# Fitting a minibinder to a PIN domain

The target is a PIN domain-containing protein from Cyanophyceae, and the sequence used here may be one domain of it. The binding site lies mostly on helices, with an adjoining loop and strand, and mixes aromatic and leucine side chains with charged ones.

Target sequence: MNSQLFIDTWGWLTLYDRRETSHQEAVDCYQNIISKQGFIYTTDYVLNETFTLLFKRLNVYQAKKAMELLLKSFENEHFKLIWMTPERFTATQNLRLKYLDKPLISFTDLSSMAVMKELKISLILTGDDHFNQVGMGFIKVP

Starting minibinder, 63 residues: MRKSEIKKQLEILKEIAEELGDEEIKDFLDLIEEALEFGVSENFIIMALAQVKGMIKKKMREQ

The predicted pose of the binder on its target:
Amino acid sequence: MNSQLFIDTWGWLTLYDRRETSHQEAVDCYQNIISKQGFIYTTDYVLNETFTLLFKRLNVYQAKKAMELLLKSFENEHFKLIWMTPERFTATQNLRLKYLDKPLISFTDLSSMAVMKELKISLILTGDDHFNQVGMGFIKVP
Amino acid sequence: MRKSEIKKQLEILKEIAEELGDEEIKDFLDLIEEALEFGVSENFIIMALAQVKGMIKKKMREQ
């Protein structure tokens, strides 16, 4: 059984920018999975947010190339871009309703939780404590 | 990893990709080279290089 790591928006941006406080820890987590021939997962919702922020933070040509490089990476069998389907959207809505007591969990985070549950992924590279708080067996790294 | 080391690795990998005749690997290396020229984060470049090395390794096993 191969190691699996879900990477959210925070994770991609932290991997990109060596000035981030948790940068090296994020890189170490990523490299640990790759060294074990594991699999990296993300969603189109996560990439939507990631690309939006890359273009806000970087020179437009740097952002363009970073986006192209990241998208190219998902042509590799060890990088899985998970597309939100109507079924996954519905699962996300159900989580929204289950966690009405936690209204600050974003719909994108709920969609990540739905995908992780469906694919039985426990490990997530994120800065968001909500993943630990929902009691779904997720393990936040770093 | 210094930019000069990254460029040296790119040249070696391009030569290997040409010998393998694999267009997907060649295209990926071209994109990595362009990204380097535009100043994309070296960590993203290093991540992409590791992927290409894995792709080459897999291709060689298939032959």
């Amino acid at each position: 059984m191969n190691s699996q790591l879900f990477i959210d928006t925070w994770g991609w941006l932290t991997l990109y920018d060596r000035r981030e406080t948790s940068h090296q820890e994020a890189v170490d987590c990523y490299q640990n999975i790759i060294s074990k021939q594991g699999f990296i997962y993300t969603t189109d919702y996560v990439l939507n947010e990631t690309f939006t922020l890359l273009f806000k933070r970087l020179n437009v040509y740097q952002a363009k190339k970073a986006m192209e490089l990241l998208l190219k990476s998902f042509e590799n069998e060890h990088f899985k871009l998970i597309w939100m389907t109507p079924e996954r959207f519905t699962a996300t809505q159900n989580l929204r309703l289950k966690y009405l007591d936690k209204p600050l969990i974003s719909f994108t985070d709920l969609s990540s939780m739905a995908v992780m549950k469906e694919l039985k992924i426990s490990l997530i590279l994120t800065g968001d404590d909500h993943f630990n708080q929902v009691g779904m067996g997720f393990i936040k790294v770093p | 990893m210094r930019k000069s080391e990254i460029k040296k690795q790119l040249e070696i990998l391009k030569e290997i990709a040409e010998e393998l005749g694999d267009e997907e690997i060649k295209d990926f290396l071209d994109l990595i080279e362009e990204a380097l020229e535009f100043g994309v984060s070296e960590n993203f470049i290093i991540m992409a290089l590791a992927q290409v090395k894995g792709m080459i390794k897999k291709k060689m096993r298939e032959q």

Every structure and binding effect described here is computed rather than measured. At the start, binder helix 2 lies along target Tyr61, Lys65, Leu69 and Lys72. The following loop meets target Tyr16, and helix 3 runs past target Leu15, Tyr30 and Phe79. Each round makes changes to the incumbent, the best binder so far.

## Where the binder's helices meet the site

Problem 1. What happens with Ala35→Leu in helix 2 and Phe44→Asn in helix 3?

Solution. Computed binding goes down, and the variant cannot be placed reliably on the target. Binder Phe44 rests against target Leu15 and Tyr16, a hydrophobic surface that asparagine probably covers poorly. Ala35 only grazes target Lys65 and Leu69, but leucine may crowd them. Either change could be responsible.

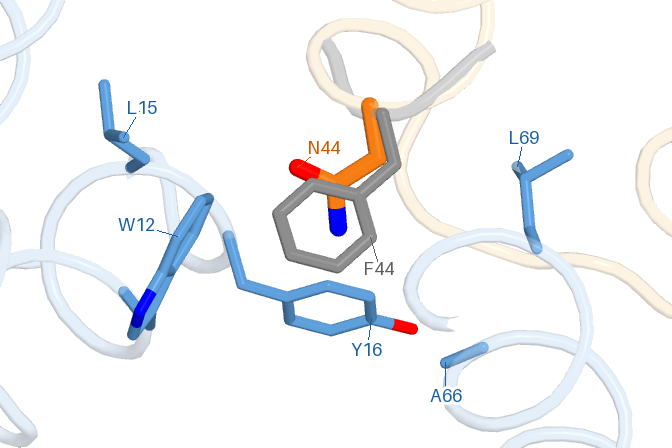
Phe44→Asn laid onto the incumbent's pose near target Leu15 and Tyr16, with the old side chain gray, the new one orange and target residues blue. Each close-up shows one of several predicted models, with close polar atoms joined by dashes; the text follows the consensus of the predictions, so the two can differ.

Problem 2. How does helix 2 take Ile32→Phe with Ala35→Asp?

Solution. The pair is predicted to impair binding, and no dependable complex emerges. Both original residues lie at the edge of contact with target Leu69. A bulky ring may not fit there, and a carboxylate beside leucine would probably shed water for little return.

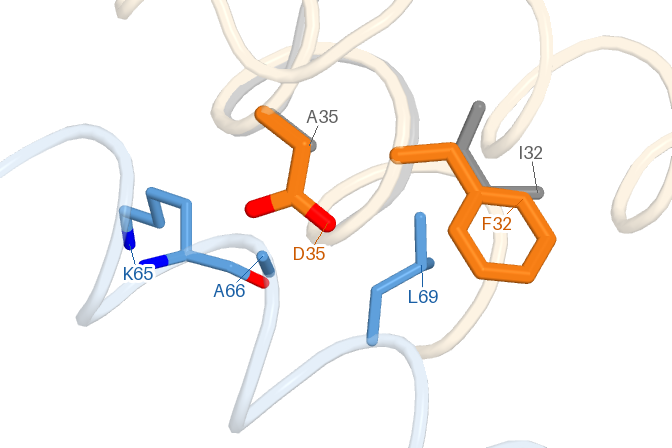
Ile32→Phe and Ala35→Asp laid onto the incumbent's pose near target Lys65, Ala66 and Leu69.

Problem 3. What follows from Glu34→Asp in helix 2 and Ala48→Arg in helix 3?

Solution. Predicted affinity falls, with the binder's placement uncertain. Binder Glu34 forms a salt bridge with target Lys65, which the shorter aspartate may struggle to reach. Ala48 sits against target Leu69, where a long, charged arginine seems a poor match.

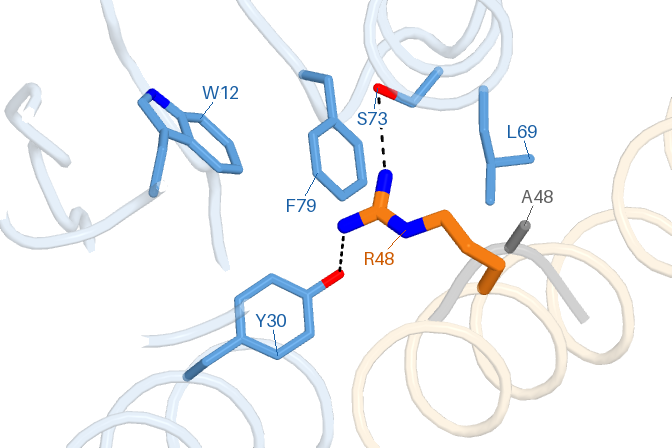
Ala48→Arg near target Trp12, Leu69, Ser73 and Phe79.

Problem 4. What if Ala35→Leu is paired with Lys58→Met in helix 3?

Solution. This is computed to be unfavorable, again without a trustworthy pose. Methionine cannot keep the salt bridge from binder Lys58 to target Glu77. Leu35 also appears in round 1, which casts suspicion on it without isolating its effect.

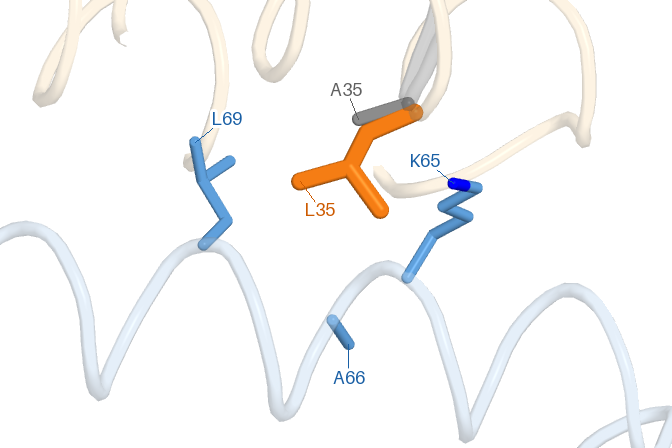
Ala35→Leu laid onto the incumbent's pose near target Lys65, Ala66 and Leu69.

Problem 5. What does Phe38→Val do at the end of helix 2?

Solution. Predicted affinity rises sharply, and Val38 is carried forward. Like phenylalanine, valine lies against target Tyr61 and Lys65, but its backbone also hydrogen-bonds to target Gln62. Target Leu69 gains contact with binder Ala35 and loses it with Ala48. The smaller side chain plausibly lets the helix end settle more comfortably, so more hydrophobic bulk need not mean a better fit.

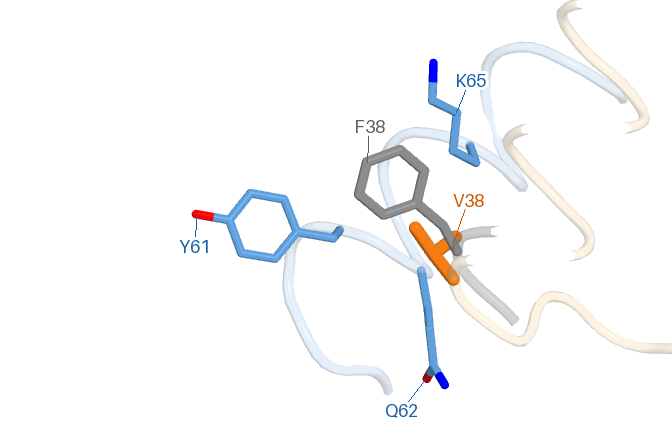
Phe38→Val beside target Tyr61, Gln62 and Lys65.

## The polar edge and the aromatic patch

Problem 6. How does Glu24→Tyr, early in helix 2, fare?

Solution. Computed binding goes down steeply. Locally this is puzzling, since tyrosine removes a negative charge near target Glu75, touches Glu75 and Lys72, and hydrogen-bonds to the Lys72 backbone. Elsewhere, despite some gains, binder Ser41 and Asn43 lose hydrogen bonds to target Tyr16 and Leu15, and Val38 leaves target Tyr61. The cost may come from a shift of the whole binder.

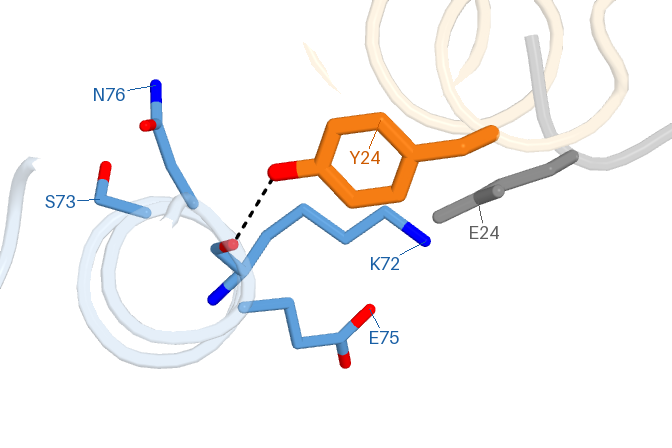
Glu24→Tyr beside target Lys72 and Glu75.

Problem 7. What about Glu24→Asn together with Ala50→Leu in helix 3?

Solution. The variant is predicted to bind much more weakly. Asn24 hydrogen-bonds to target Lys72, and Leu50 reaches target Gln31 where alanine has no lasting partner. However, binder Phe44 trades target Leu15 for Leu69, Asn43 loses its bond to the Leu15 backbone, and Val40 leaves target Ala66. The new contacts apparently fail to repay these losses.

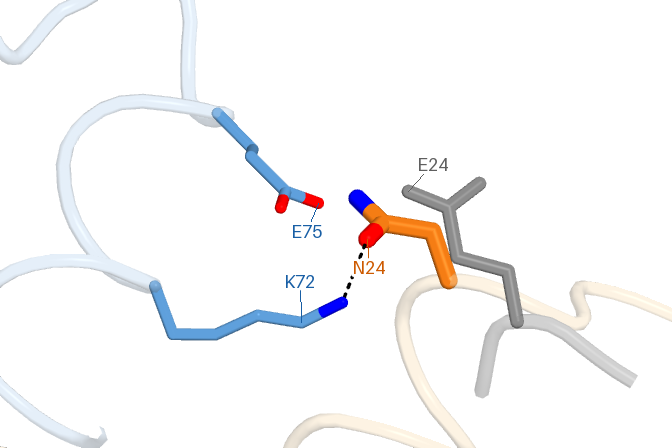
Glu24→Asn beside target Lys72 and Glu75.

Problem 8. What is the effect of Gly54→Phe in helix 3?

Solution. It is predicted to impair binding. Glycine has no regular partner, whereas the ring rests on target His78, and the backbone of binder Gly39 gains a hydrogen bond to target Gln62. These contacts do not explain the result.

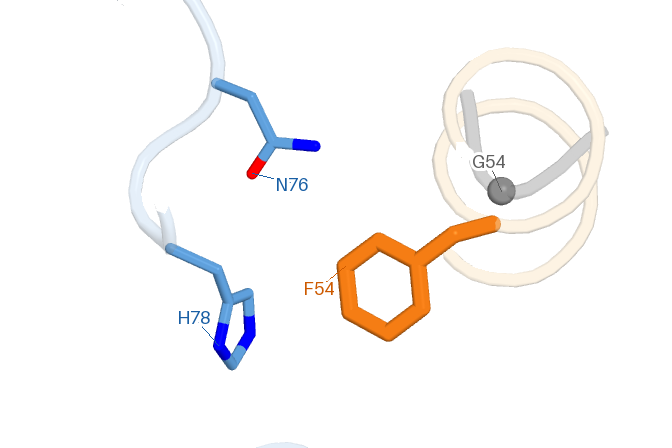
Gly54→Phe beside target Asn76 and His78.

Problem 9. Where do Val38→Met and Phe44→Ile lead, one in each contacting helix?

Solution. Predicted affinity falls a long way, and no convincing pose is found. Both positions stay hydrophobic, so shape is the likely issue. Methionine restores length beside target Tyr61 and Lys65, while branched isoleucine cannot offer target Leu15 and Tyr16 a flat ring. Their effects cannot be separated.

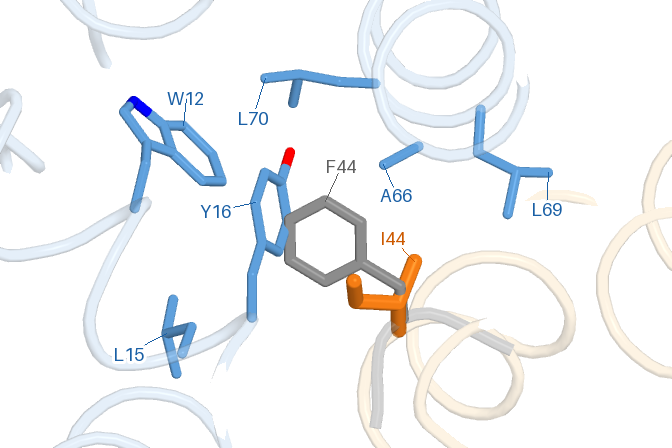
Phe44→Ile among target Trp12, Leu15, Tyr16 and Leu70.

Problem 10. How does helix 3 respond to Asn43→Ala with Gln51→Glu?

Solution. Computed binding goes up, and both changes join Val38 in the incumbent. Gln51 hydrogen-bonds to target Ser73; Glu51 still lies against Ser73 and Phe79 but bonds instead to the target backbone at Glu77 and His78 and to the His78 side chain. A carboxylate is well suited to accepting hydrogen bonds from a loop's NH groups.

Ala43 gives up asparagine's bond to the target Leu15 backbone and only brushes target His23. Meanwhile, binder Phe44 gains target Trp12 and Leu70, and binder Met47 also reaches Trp12. Helix 3 may be seating more snugly, though the credit belongs to the pair.

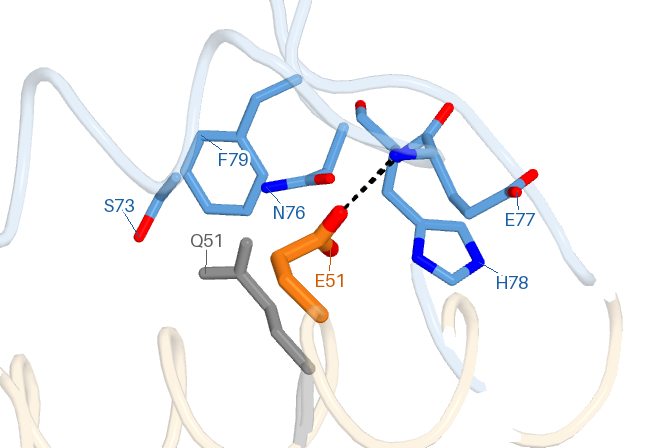
Gln51→Glu beside target Ser73, Glu77, His78 and Phe79.

## Helix 2 and the connecting loop

Problem 11. What comes of Phe28→Tyr in helix 2 and Ser41→Ala in the loop?

Solution. The combination is computed to be strongly unfavorable. Either ring at position 28 lies against target Lys72. Ala41 still touches target Tyr16, but the hydrogen bonds Ser41 makes with it disappear, and binder Phe44 loses target Trp12 and Leu70. The missing serine hydroxyl is the likelier cause, although it is not tested alone.

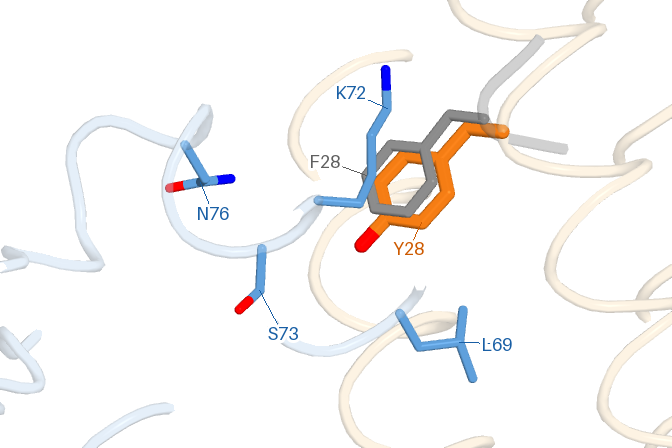
Phe28→Tyr near target Leu69, Lys72 and Ser73.

Problem 12. What does Asp27→Glu do in helix 2?

Solution. Predicted affinity is essentially unchanged, and the incumbent stays. Neither residue keeps a contact with the target, and the charge is the same, so the extra length probably has little to act on.

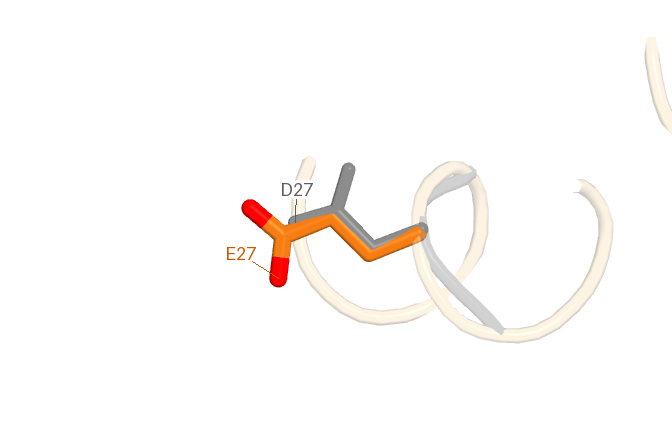
Asp27→Glu, with no target residue close enough to draw.

Problem 13. How does the loop take Val40→Leu?

Solution. This design is predicted to bind far more weakly. Valine nestles against target Tyr16, Lys65 and Ala66, and leucine exchanges Tyr16 for Gln62. Next door, binder Ser41 loses its packing and its backbone hydrogen bond to Tyr16, while Phe44 leaves target Trp12. One extra carbon seems to displace the loop, and a new salt bridge from binder Glu42 to target Arg18 does not compensate.

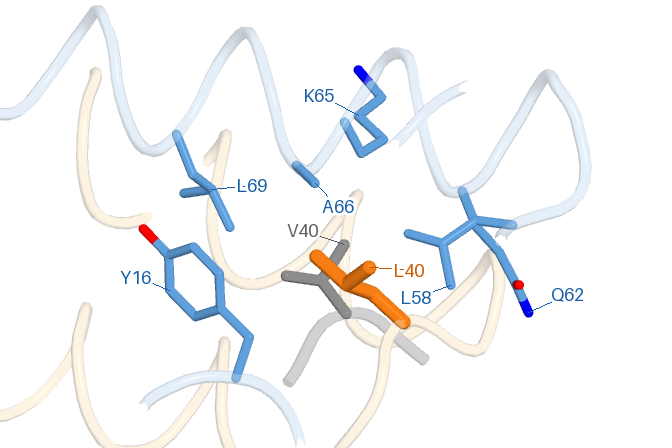
Val40→Leu among target Tyr16, Gln62, Lys65 and Ala66.

## Helix 3 and its neighbors

Problem 14. What happens when Glu24→Asn and Gly54→Phe are combined on the present incumbent?

Solution. Computed binding stays about level, so neither is kept. Asn24 replaces a like-charge encounter with hydrogen bonds to target Lys72 and Glu75. Phe54 lies on target Asn76 and His78, where glycine merely skims Glu77. Yet binder Glu51 loses its bonds to the target backbone, so gains and losses may cancel. Both changes fare worse in rounds 7 and 8, suggesting that the surrounding sequence matters.

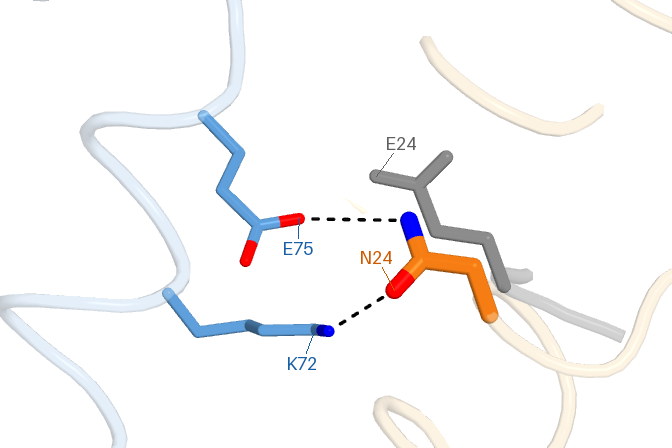
Glu24→Asn near target Lys72 and Glu75.

Problem 15. What results from Ala48→Glu and Lys58→Arg, both in helix 3?

Solution. Predicted affinity falls sharply. Glu48 keeps alanine's contact with target Leu69 and adds a hydrogen bond to Ser73. Arg58 bonds to target Asn76 and His78, whereas lysine now scarcely reaches Glu77. But binder Ser41 loosens from target Tyr16, and Phe44 loses target Trp12. A larger, charged residue at 48 may lever the binder off the aromatic patch.

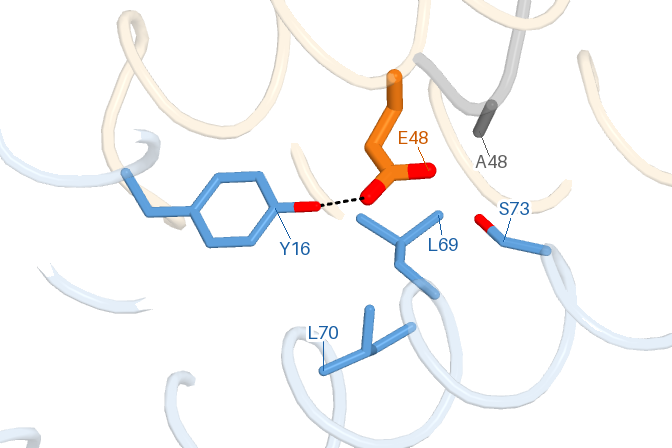
Ala48→Glu near target Tyr16, Leu69, Leu70 and Ser73.

Problem 16. What if Val40→Glu in the loop accompanies Glu51→Leu in helix 3?

Solution. Together they are predicted to impair binding severely, leaving no reliable pose. Glu40 brings charge to valine's place between target Tyr16 and Ala66, and the Leu51 side chain cannot hydrogen-bond to target Glu77 or His78. Either mismatch might suffice.

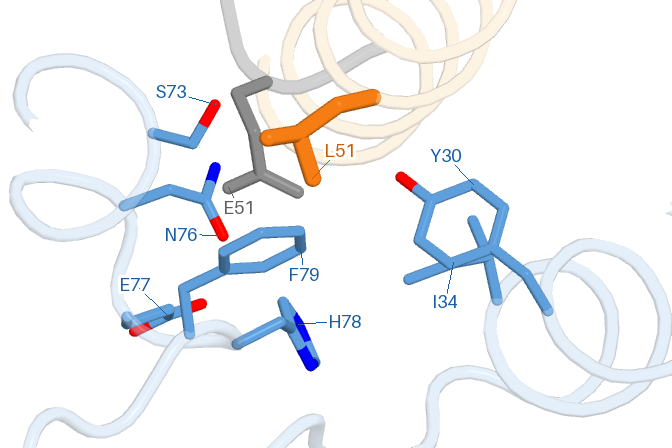
Glu51→Leu near target Ser73, Glu77, His78 and Phe79.

Problem 17. How do Ser41→Leu in the loop and Ala48→Leu in helix 3 fare?

Solution. Computed binding goes down greatly, and the bound arrangement is uncertain. Leu41 lacks the hydroxyl that serine offers the target Tyr16 backbone, and Leu48 may be too large for alanine's place against target Leu69. Neither change is isolated.

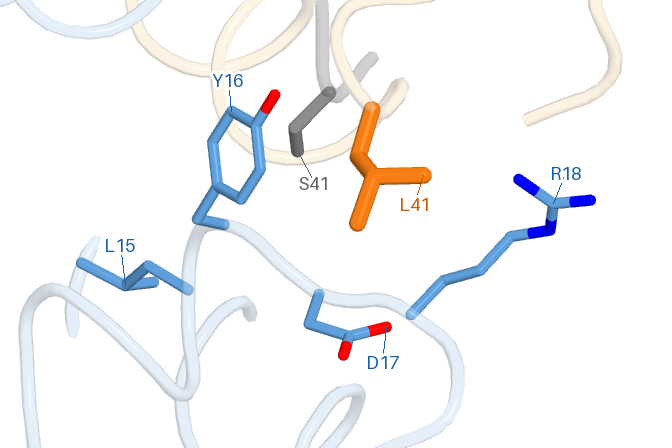
Ser41→Leu near target Leu15, Tyr16, Asp17 and Arg18.

## The whole interface

The best design carries Phe38→Val, Asn43→Ala and Gln51→Glu. It is predicted to bind far more tightly than the starting design, and its interface is modelled with confidence.

Final sequence: MRKSEIKKQLEILKEIAEELGDEEIKDFLDLIEEALEVGVSEAFIIMALAEVKGMIKKKMREQ

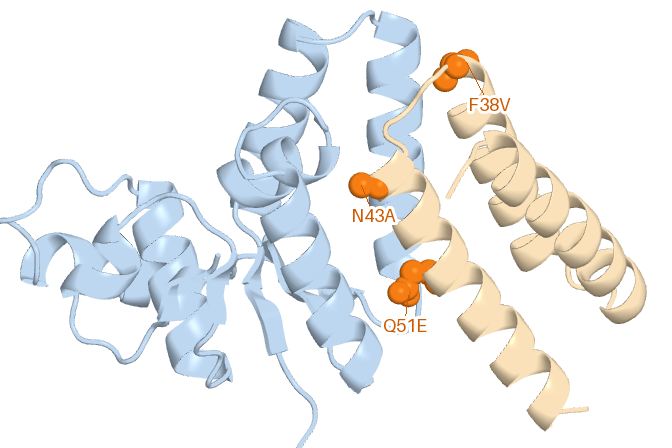
The final complex, with the target pale blue, the binder pale orange and the changed side chains Val38, Ala43 and Glu51 as orange spheres.

The predictions favor a binder that stays seated on the target's aromatic patch. Binder Phe44 supplies a ring for target Trp12, Leu15, Tyr16 and Leu70, and Met47 a flexible hydrophobic chain for target Trp12, Tyr30 and Phe79. In the binder loop, compact Val40 and hydrogen-bonding Ser41 hold target Tyr16.

Along helix 2, they favor valine over phenylalanine at 38, while Phe28, Leu31 and Glu34 remain against the target helix bearing Lys65 and Lys72. Along helix 3, they favor a small Ala43 together with a Glu51 carboxylate facing the target's Glu77 and His78 loop.

They disfavor leucine at binder position 40 and tyrosine at 24. On the weaker evidence of paired changes, they also disfavor bulk or charge at Ala35 and Ala48, and losing the Ser41 hydroxyl or the Phe44 ring. Added contacts at the edge bring no predicted benefit when the hold on target Trp12, Leu15 or Tyr16 loosens in exchange.